The target is UPF0250 protein KJO69_11405, from Gammaproteobacteria.

Target sequence: MTEATTEELWQFPCNMTFKAMTVARDGIENEVITEIQRHCPGDYSAQIKPSKNGNYYSVSVNIHFQSKAQVESVYKGVHQLDDVKMVL

Starting binder sequence: SNYTYSILISREEDIGKEPNRASSKLVDESIDDNTYIYQVTFIDDDGDEHTFLLEIDDSPIQLIRVYIDGEFYLAKITLLN

The two are predicted to dock like this:
């Protein structure tokens, strides 16, 4: 018996909390949502937690994903935005 | 923060193989919920160094999926104190 494939480890459809660590600036959360919508049409709201030193936002969005390919597209797309430091 | 963590990182497809130990440095924290922002560094199996940010709380064990250079990694964070 072989190890499970990556697709077998991911169970779809699924709801995930997507998180982007961004530079703390006005409007970055809207840019994140816009990029998510390019890959996953839908209505989203962002929850923003600023950091204590003021350098970062943690931008959280709940996303209903249909496939691993959709997850990869969202993660790649958001990570490539200016001022996004990390996607989790 | 005075927390000490063990941080073990592997590619998601390599779960079950020997993970890579990461070092960490606190760089910020959330305003109001015991969440800390660490700069984390590890060397992968190819010898390439990766540095990224993690948001870590005071849970005894955390599993965080991270996207680095087109690949998913799993970070297992264990609170030591």
């Amino acid at each position: 018996m072989t190890e499970a494939t990556t697709e077998e480890l991911w169970q779809f459809p699924c709801n995930m909390t997507f998180k982007a660590m961004t530079v703390a600036r006005d409007g970055i959360e809207n840019e994140v949502i816009t990029e998510i919508q390019r890959h996953c049409p839908g209505d989203y709201s962002a929850q923003i937690k600023p950091s204590k030193n003021g350098n970062y936002y943690s931008v959280s969005v709940n996303i209903h994903f249909q496939s691993k390919a959709q997850v990869e597209s969202v993660y790649k797309g958001v990570h490539q935005l200016d001022d996004v430091k990390m996607v989790l | 923060s005075n927390y000490t963590y063990s941080i073990l990182i592997s590619r998601e497809e390599d779960i079950g193989k020997e993970p890579n130990r990461a070092s960490s440095k606190l760089v910020d924290e959330s305003i109001d919920d015991n969440t800390y922002i660490y700069q984390v560094t590890f060397i992968d199996d190819d010898g390439d160094e990766h540095t990224f940010l993690l948001e870590i709380d005071d849970s005894p064990i955390q599993l965080i999926r991270v996207y680095i250079d087109g690949e998913f990694y799993l970070a297992k964070i264990t609170l030591l104190n």

Everything said here about structure and binding comes from computation; none of it has been measured.

The starting binder serves as the first working design, and the first edit made to it is Tyr67Phe, on strand 5. It is predicted to leave binding about the same, so the working design stays as it was. Tyr67 packs on the target's Tyr75, Lys76 and Val87, and its backbone pairs with the backbone of Val87. Phe67 keeps all of these contacts, though Ile64 elsewhere in the binder loses its packing on the target's Leu88. Since the two side chains differ only by a hydroxyl, the aromatic ring probably does most of this residue's work.

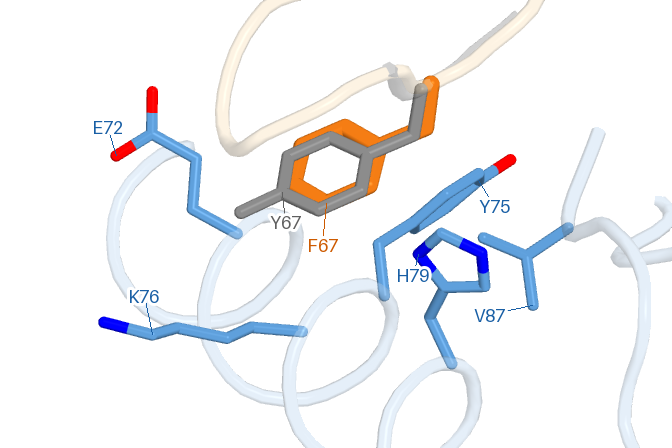
Tyr67Phe, with the old side chain in gray, the new one in orange and the target's residues, among them Tyr75, Lys76 and Val87, in blue. Only one of the repeated predictions is pictured each time, with dashes for its possible hydrogen bonds; the discussion ignores those that don't recur across predictions.

The second design carries two edits, Asp28Gln on strand 2 and Arg65Gly on strand 5. Together they are predicted to impair binding severely, and neither is kept. In the working design, Asp28 hydrogen-bonds to the target's Ser51 and to the backbone of Lys52 and Asn53, and it packs on Ser51, Asn53 and Tyr56. Arg65 packs on the target's Trp10. With both edits in place, the model no longer settles on a reliable way for the two proteins to meet. Glycine has no side chain to lay against Trp10, which may be part of the reason, but the pair can't be separated here.

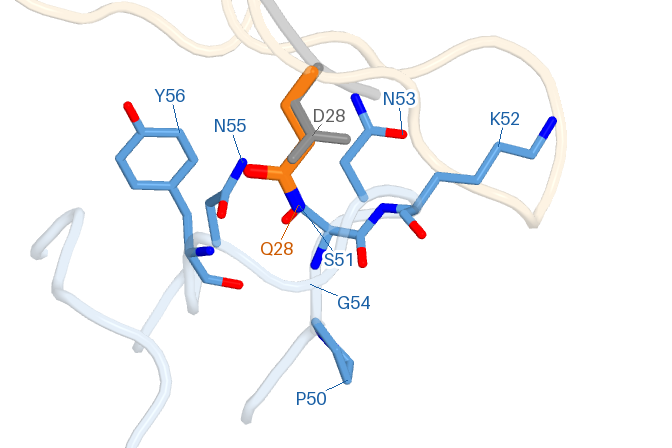
Asp28Gln, laid onto the earlier design's pose, near the target's Ser51, Lys52, Asn53 and Tyr56.

Next come three edits at once: Glu12Val in a loop, Asp28Lys on strand 2 and Tyr67Val on strand 5. This design is also predicted to impair binding severely, and the working design is unchanged. Glu12 hydrogen-bonds to the target's Trp10 and packs on it, while Asp28 and Tyr67 make the contacts already described. The predicted complex loses its definition, so no replacement contacts can be read from it. Each edit discards the character of the original side chain: an acid becomes nonpolar, another acid becomes a base, and an aromatic ring becomes a small branched chain. That is a plausible cause, with the shares unknown.

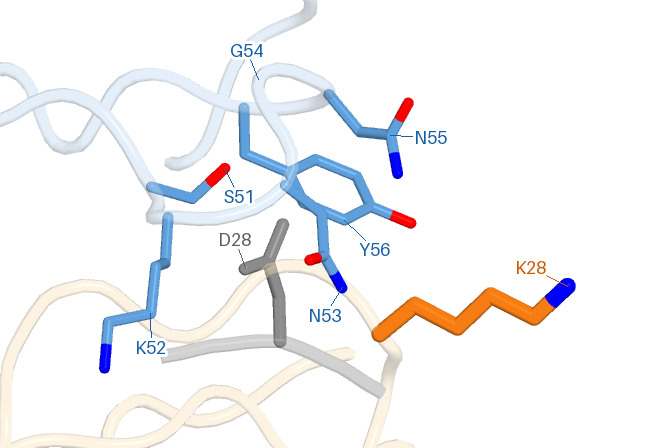
Asp28Lys, laid onto the earlier design's pose, near the target's Ser51, Lys52, Asn53 and Tyr56.

The fourth design combines Glu12Pro with two edits on strand 4, Phe52Tyr and Leu53Glu. Binding is predicted to be far worse, and all three are dropped. Phe52 packs on the target's Met86, and Leu53 on its Tyr56 and Lys85; Glu12 is again the partner of Trp10. None of these contacts can be traced with any confidence in the new model. A charged glutamate is probably a poor substitute for leucine against the ring of Tyr56, although the other two edits could be equally to blame.

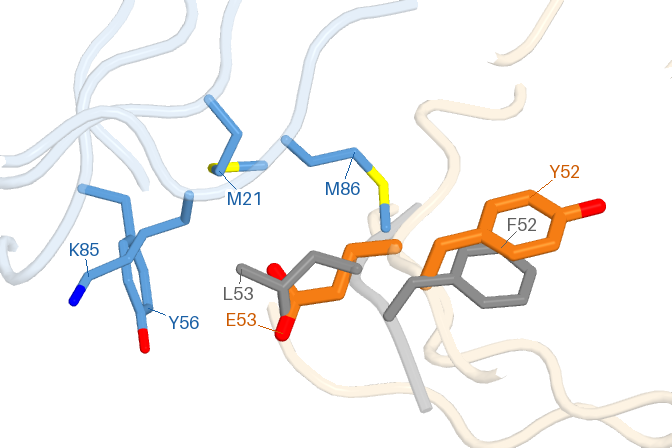
Phe52Tyr and Leu53Glu, near the target's Met21, Tyr56, Lys85 and Met86.

The fifth design has a single edit, Glu12Lys. It is predicted to impair binding, by a plain margin rather than a large one, and the working design keeps its glutamate. Here position 12 is tested alone. Glu12 hydrogen-bonds to Trp10 and packs on it, and after the edit the predicted arrangement is no longer dependable. The change swaps a negative charge for a positive one, so the likely reading is that this spot favors the acid.

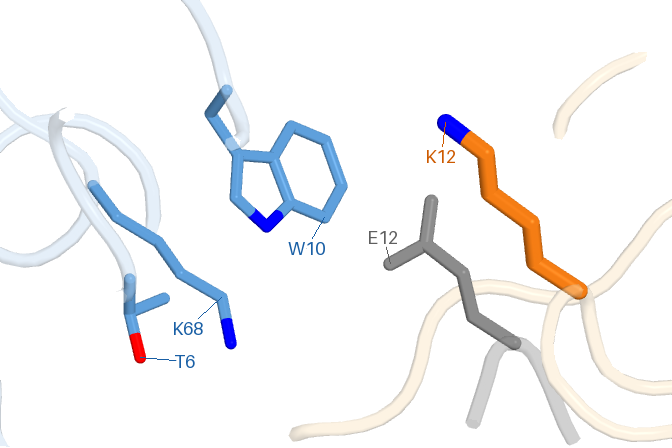
Glu12Lys, near the target's Thr6, Trp10 and Lys68.

The sixth design brings together Glu12Arg, Ser30Asp in a loop, and Tyr67Phe. It is predicted to impair binding, again plainly, and is set aside. Ser30 makes only slight contact with the target's Lys49, Pro50, Ser51 and Lys52, and the model gives no trustworthy contacts for any of the three new residues. Tyr67Phe made no difference by itself, so suspicion falls on the other two. Arginine at position 12 reverses the charge just as lysine did, which may account for the loss, but Ser30Asp has not been tested separately.

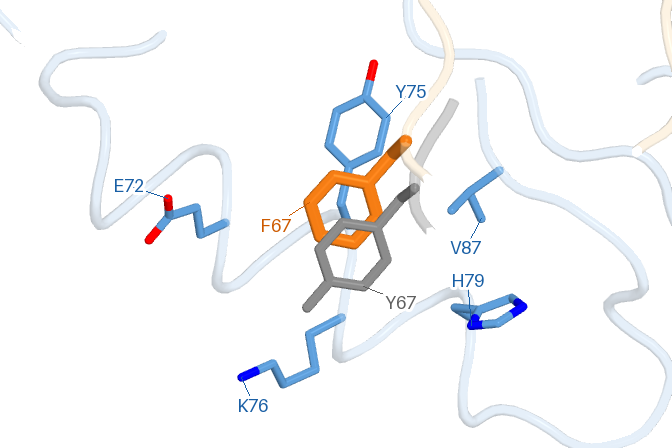
Tyr67Phe, as part of the three-edit design, near the target's Glu72, Tyr75, Lys76, His79 and Val87.

The seventh design carries Val66Leu, on strand 5. It is predicted to improve binding, and it becomes the new working design. Val66 packs on the target's Met86 and Leu88; Leu66 is listed against Met86 only, while Asp32, in a loop of the binder, gains packing on the target's Lys49. The contacts therefore don't fully explain the gain. Leucine is the larger nonpolar side chain and may simply fill this greasy patch better.

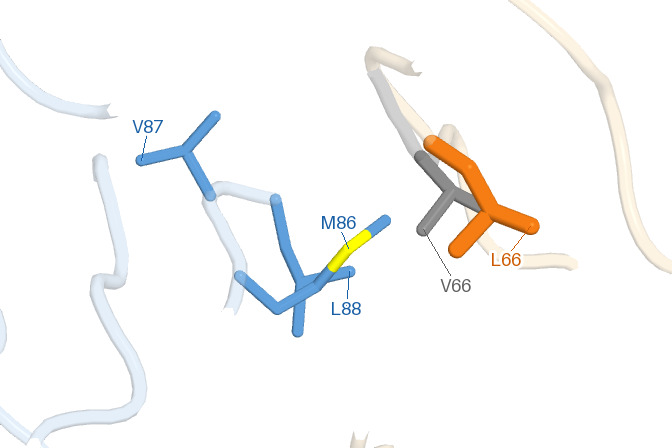
Val66Leu, near the target's Met86, Val87 and Leu88.

To this design the next edit is Tyr67Trp, beside the leucine just adopted. It is predicted to improve binding and is carried forward. Where Tyr67 packs on Tyr75, Lys76 and Val87, Trp67 packs on those three and also on the target's Glu72 and His79, and its backbone still pairs with that of Val87. The binder's Phe72 gains packing on Val71, while its Leu54 gives up packing on Leu88. The larger aromatic surface of tryptophan is the likely source of the benefit.

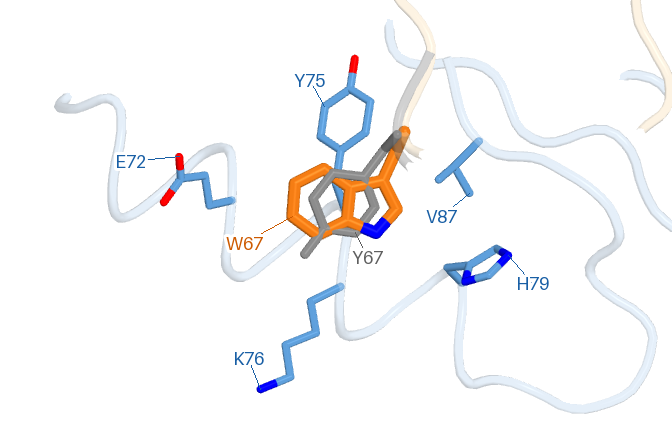
Tyr67Trp, near the target's Glu72, Tyr75, Lys76, His79 and Val87.

The ninth design makes three edits: Ile15Val and Asp32Ser, both in loops, and Leu53Phe on strand 4. It is predicted to impair binding severely, and the working design stands. Ile15 only grazes the target's Leu9, and Val15 has no lasting contact at all. Asp32 has a salt bridge with Lys49 that serine, being uncharged, can't form. Phe53 keeps the packing on Tyr56 and Lys85 and adds Met21, yet Glu55 loses its own packing on Met21, and Trp67 loses its backbone hydrogen bond with Val87. Leu54 regains Leu88, which evidently doesn't compensate. The lost salt bridge probably contributes, but the blame can't be divided.

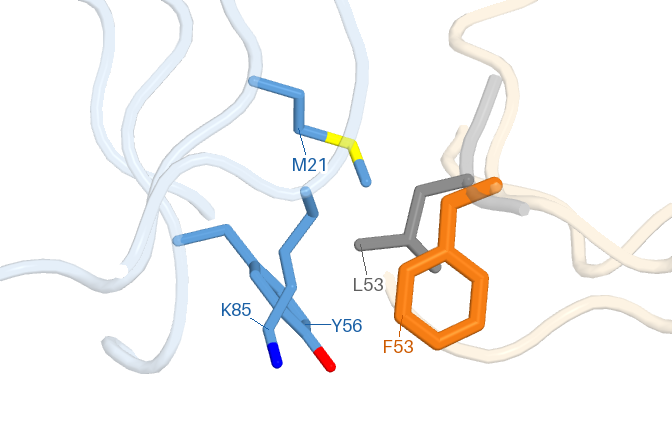
Leu53Phe, near the target's Met21, Tyr56 and Lys85.

The tenth design alters three neighbors, with Glu29Lys, Ser30Lys and Ile31Trp. Binding is predicted to be far worse, and none of the edits is retained. Glu29 forms a salt bridge with the target's Lys52, packs on it and pairs with it backbone to backbone. Ile31 packs on Pro50 and also shares a backbone hydrogen bond with it. In the edited version the model can't place this segment convincingly. Two new lysines facing the target's Lys49 and Lys52 would be expected to repel them, though the tryptophan may matter too.

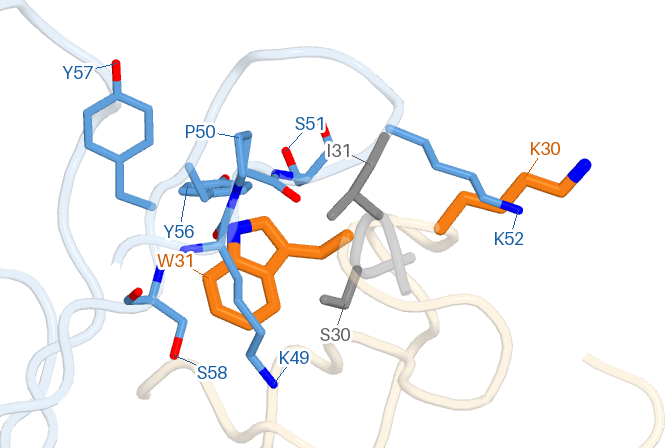
Ser30Lys and Ile31Trp, laid onto the earlier design's pose, near the target's Lys49, Pro50, Ser51 and Lys52.

The eleventh design joins Ile31Leu, Arg65Gln and Phe72Leu, the last on strand 6. It is predicted to impair binding severely, so the working design is kept. Leu31 packs on Pro50 and Lys52, and Asp28 picks up hydrogen bonds to Asn55. Against that, Gln65 leaves Trp10 for a glancing touch on Leu88, and Leu72 holds none of the packing that Phe72 has on Trp10, Val71, Glu72 and Tyr75. Glu12 also loses its contacts with Trp10 and a salt bridge with Lys68. Losing the aromatic ring at position 72 is a likely contributor, but Arg65Gln could be another.

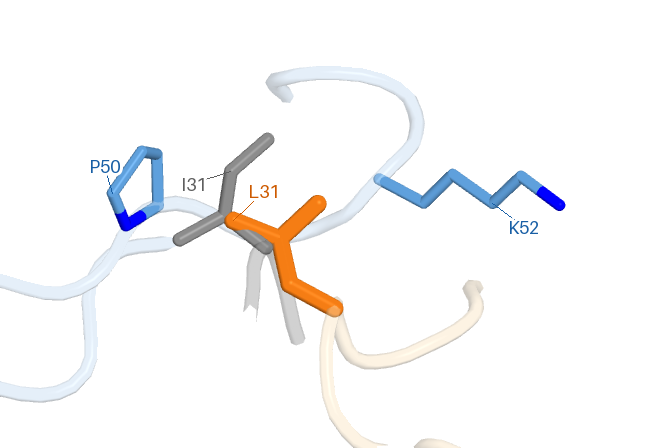
Ile31Leu, near the target's Pro50 and Lys52.

In the twelfth design the edits are Leu26Phe, on strand 2, and Ser30Met, in the loop that follows. The pair is predicted to improve binding, and both enter the working design. Residue 26 has no lasting contact with the target either before or after. Ser30 only brushes the target, whereas Met30 packs on Lys49, Pro50 and Ser51. Methionine's longer, nonpolar side chain offers more to pack with, which makes it the likelier source of the gain, though Leu26Phe was never tried without it.

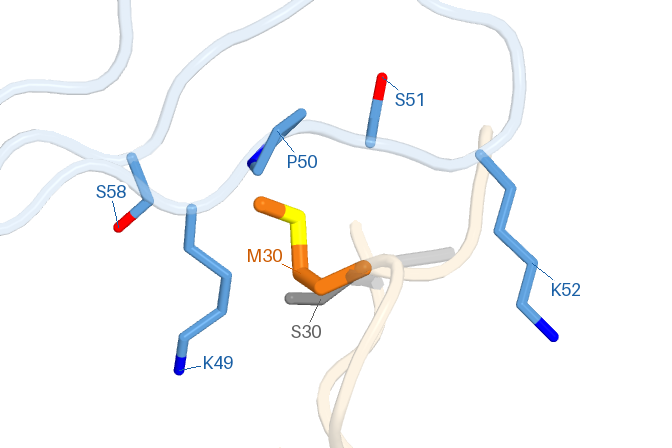
Ser30Met, near the target's Lys49, Pro50, Ser51 and Lys52.

The thirteenth design has one edit, Asp28Glu. It is predicted to impair binding severely, and the aspartate remains. At this stage Asp28 hydrogen-bonds to Ser51 and Asn53, and to the backbone of Asn53, and packs on both residues. With glutamate, the predicted complex becomes too uncertain to read. The charge is the same and only the length differs, so the extra reach may fit poorly here, but the contacts don't establish this.

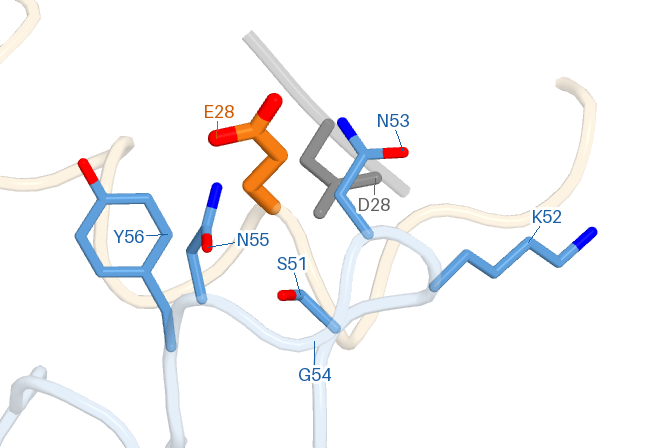
Asp28Glu, laid onto the earlier design's pose, near the target's Ser51, Lys52, Asn53 and Asn55.

The fourteenth design has Asp28Glu again, now with Ile15Leu and Thr35Ser, both in loops. This combination is predicted to improve binding, and all three edits join the working design. Glu28 hydrogen-bonds to Ser51, Asn55 and the backbone of Asn53, and packs on Ser51, Asn53 and Tyr56. Leu15 packs on Ala4 as well as Leu9, and Ser35 hydrogen-bonds to Lys49, which Thr35 only grazes. Leu66 regains Leu88, while Glu12 loses its salt bridge with Lys68. Glutamate's longer side chain may explain its reach to Asn55, but why it succeeds in this company and fails alone is not something the contacts reveal.

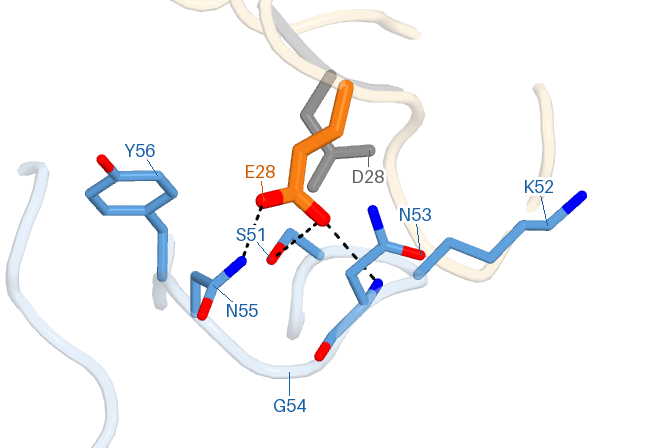
Asp28Glu, as part of the three-edit design, near the target's Ser51, Asn53, Asn55 and Tyr56.

The fifteenth design carries Leu15Lys. It is predicted to leave binding about the same, and the leucine stays. Leu15 packs on Ala4 and Leu9, while Lys15 lets go of both and makes only a faint contact with Thr6. That so much packing can go without a predicted cost suggests that this loop position contributes little.

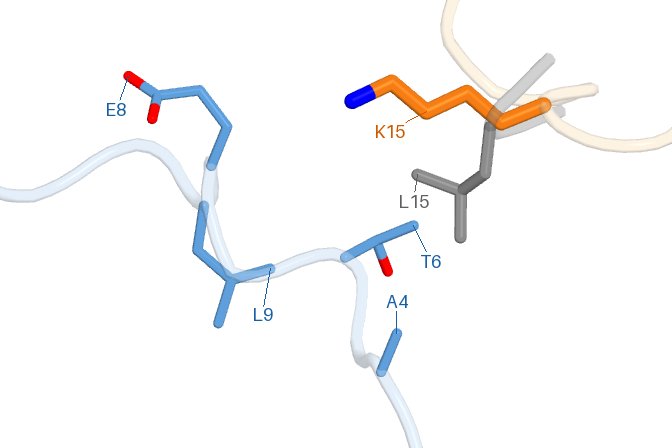
Leu15Lys, near the target's Ala4, Thr6, Glu8 and Leu9.

The sixteenth design pairs Ile31Lys with Asp33Gly, in the same loop. Binding is predicted to be essentially unchanged, and neither edit is adopted. Lys31 keeps the backbone hydrogen bond with Pro50 and the packing on it, losing only the packing on Lys52. Asp33 has a salt bridge with Lys52, and Gly33, lacking a side chain, has nothing to replace it. Because Glu29 also bridges to Lys52, the loss may be partly covered.

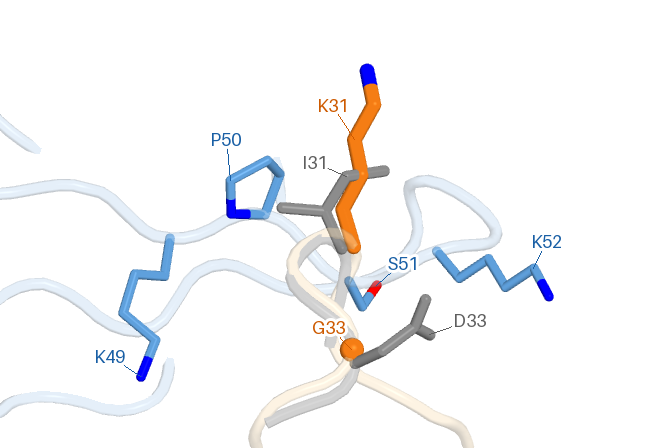
Ile31Lys and Asp33Gly, near the target's Lys49, Pro50, Ser51 and Lys52.

The seventeenth design has the edit Leu53Trp. It is predicted to impair binding severely, and the leucine is retained. Trp53 still packs on Tyr56 and Lys85, as Leu53 does. The losses lie on the neighboring strand: Leu66 no longer packs on Leu88, and Trp67 gives up its backbone hydrogen bond with Val87. Tryptophan is much bulkier than leucine, and may disturb the surroundings more than it helps locally.

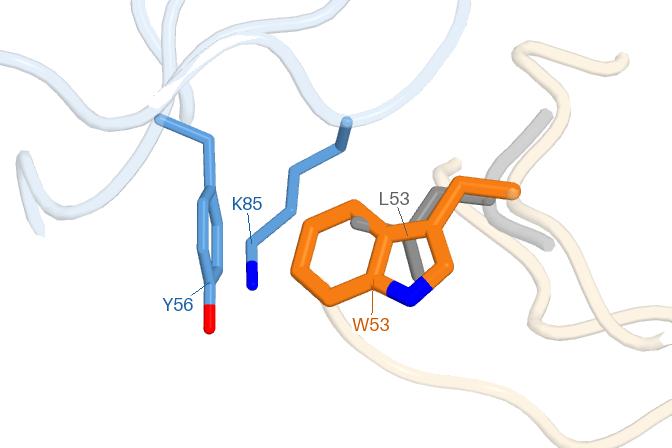
Leu53Trp, near the target's Tyr56 and Lys85.

The eighteenth design carries Ile37Ser, on strand 3. It is predicted to impair binding severely, and the working design keeps Ile37. That residue packs on the target's Met21 and Tyr56, and once it is replaced the model finds no reliable arrangement. Serine is small and polar, so it probably can't supply the nonpolar contact this place calls for.

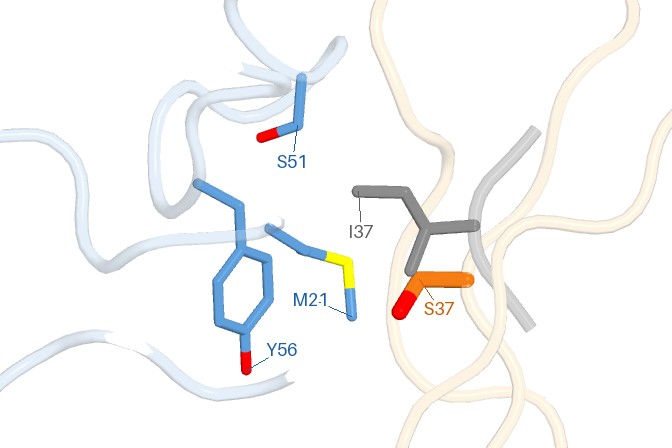
Ile37Ser, near the target's Met21, Ser51 and Tyr56.

The best design overall is therefore the one reached with Ile15Leu, Asp28Glu and Thr35Ser, which also contains Leu26Phe, Ser30Met, Val66Leu and Tyr67Trp. Its binding is predicted to be far better than that of the starting binder.

Final binder sequence: SNYTYSILISREEDLGKEPNRASSKFVEEMIDDNSYIYQVTFIDDDGDEHTFLLEIDDSPIQLIRLWIDGEFYLAKITLLN

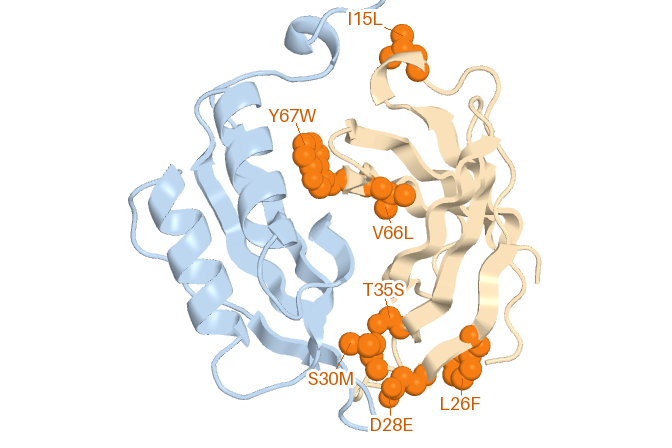
The whole final complex, with the target in pale blue, the binder in pale orange and the side chains that differ from the start shown as orange spheres.

The predictions favor a binder that offers this target a nonpolar center and an acidic rim. In the center, position 37 needs a nonpolar side chain against Met21 and Tyr56, and position 53 is best left as leucine: tryptophan alone is predicted to be costly, and phenylalanine and glutamate both sit in failing combinations. Leucine suits position 66, facing Met86 and Leu88. Position 67 wants a broad aromatic, with tryptophan ahead of tyrosine or phenylalanine, and position 72 probably wants to keep its phenylalanine.

Around the rim, the target's Lys19, Lys49 and Lys52 meet the binder's acids. Glu12 should stay acidic beside Trp10, since lysine there is predicted to do harm. Glu29 and Asp32 look worth keeping, though each was changed only alongside other residues. Asp33 appears dispensable. Position 28 favors an acid that can hydrogen-bond around Ser51 and Asn53, but the choice between aspartate and glutamate depends on the rest of the design. Position 30 seems to gain from a long nonpolar side chain, while position 15 tolerates even lysine.

What to avoid, then, is added positive charge facing the target's lysines, polar replacements in the nonpolar center, and extra bulk at position 53, even where its immediate contacts survive.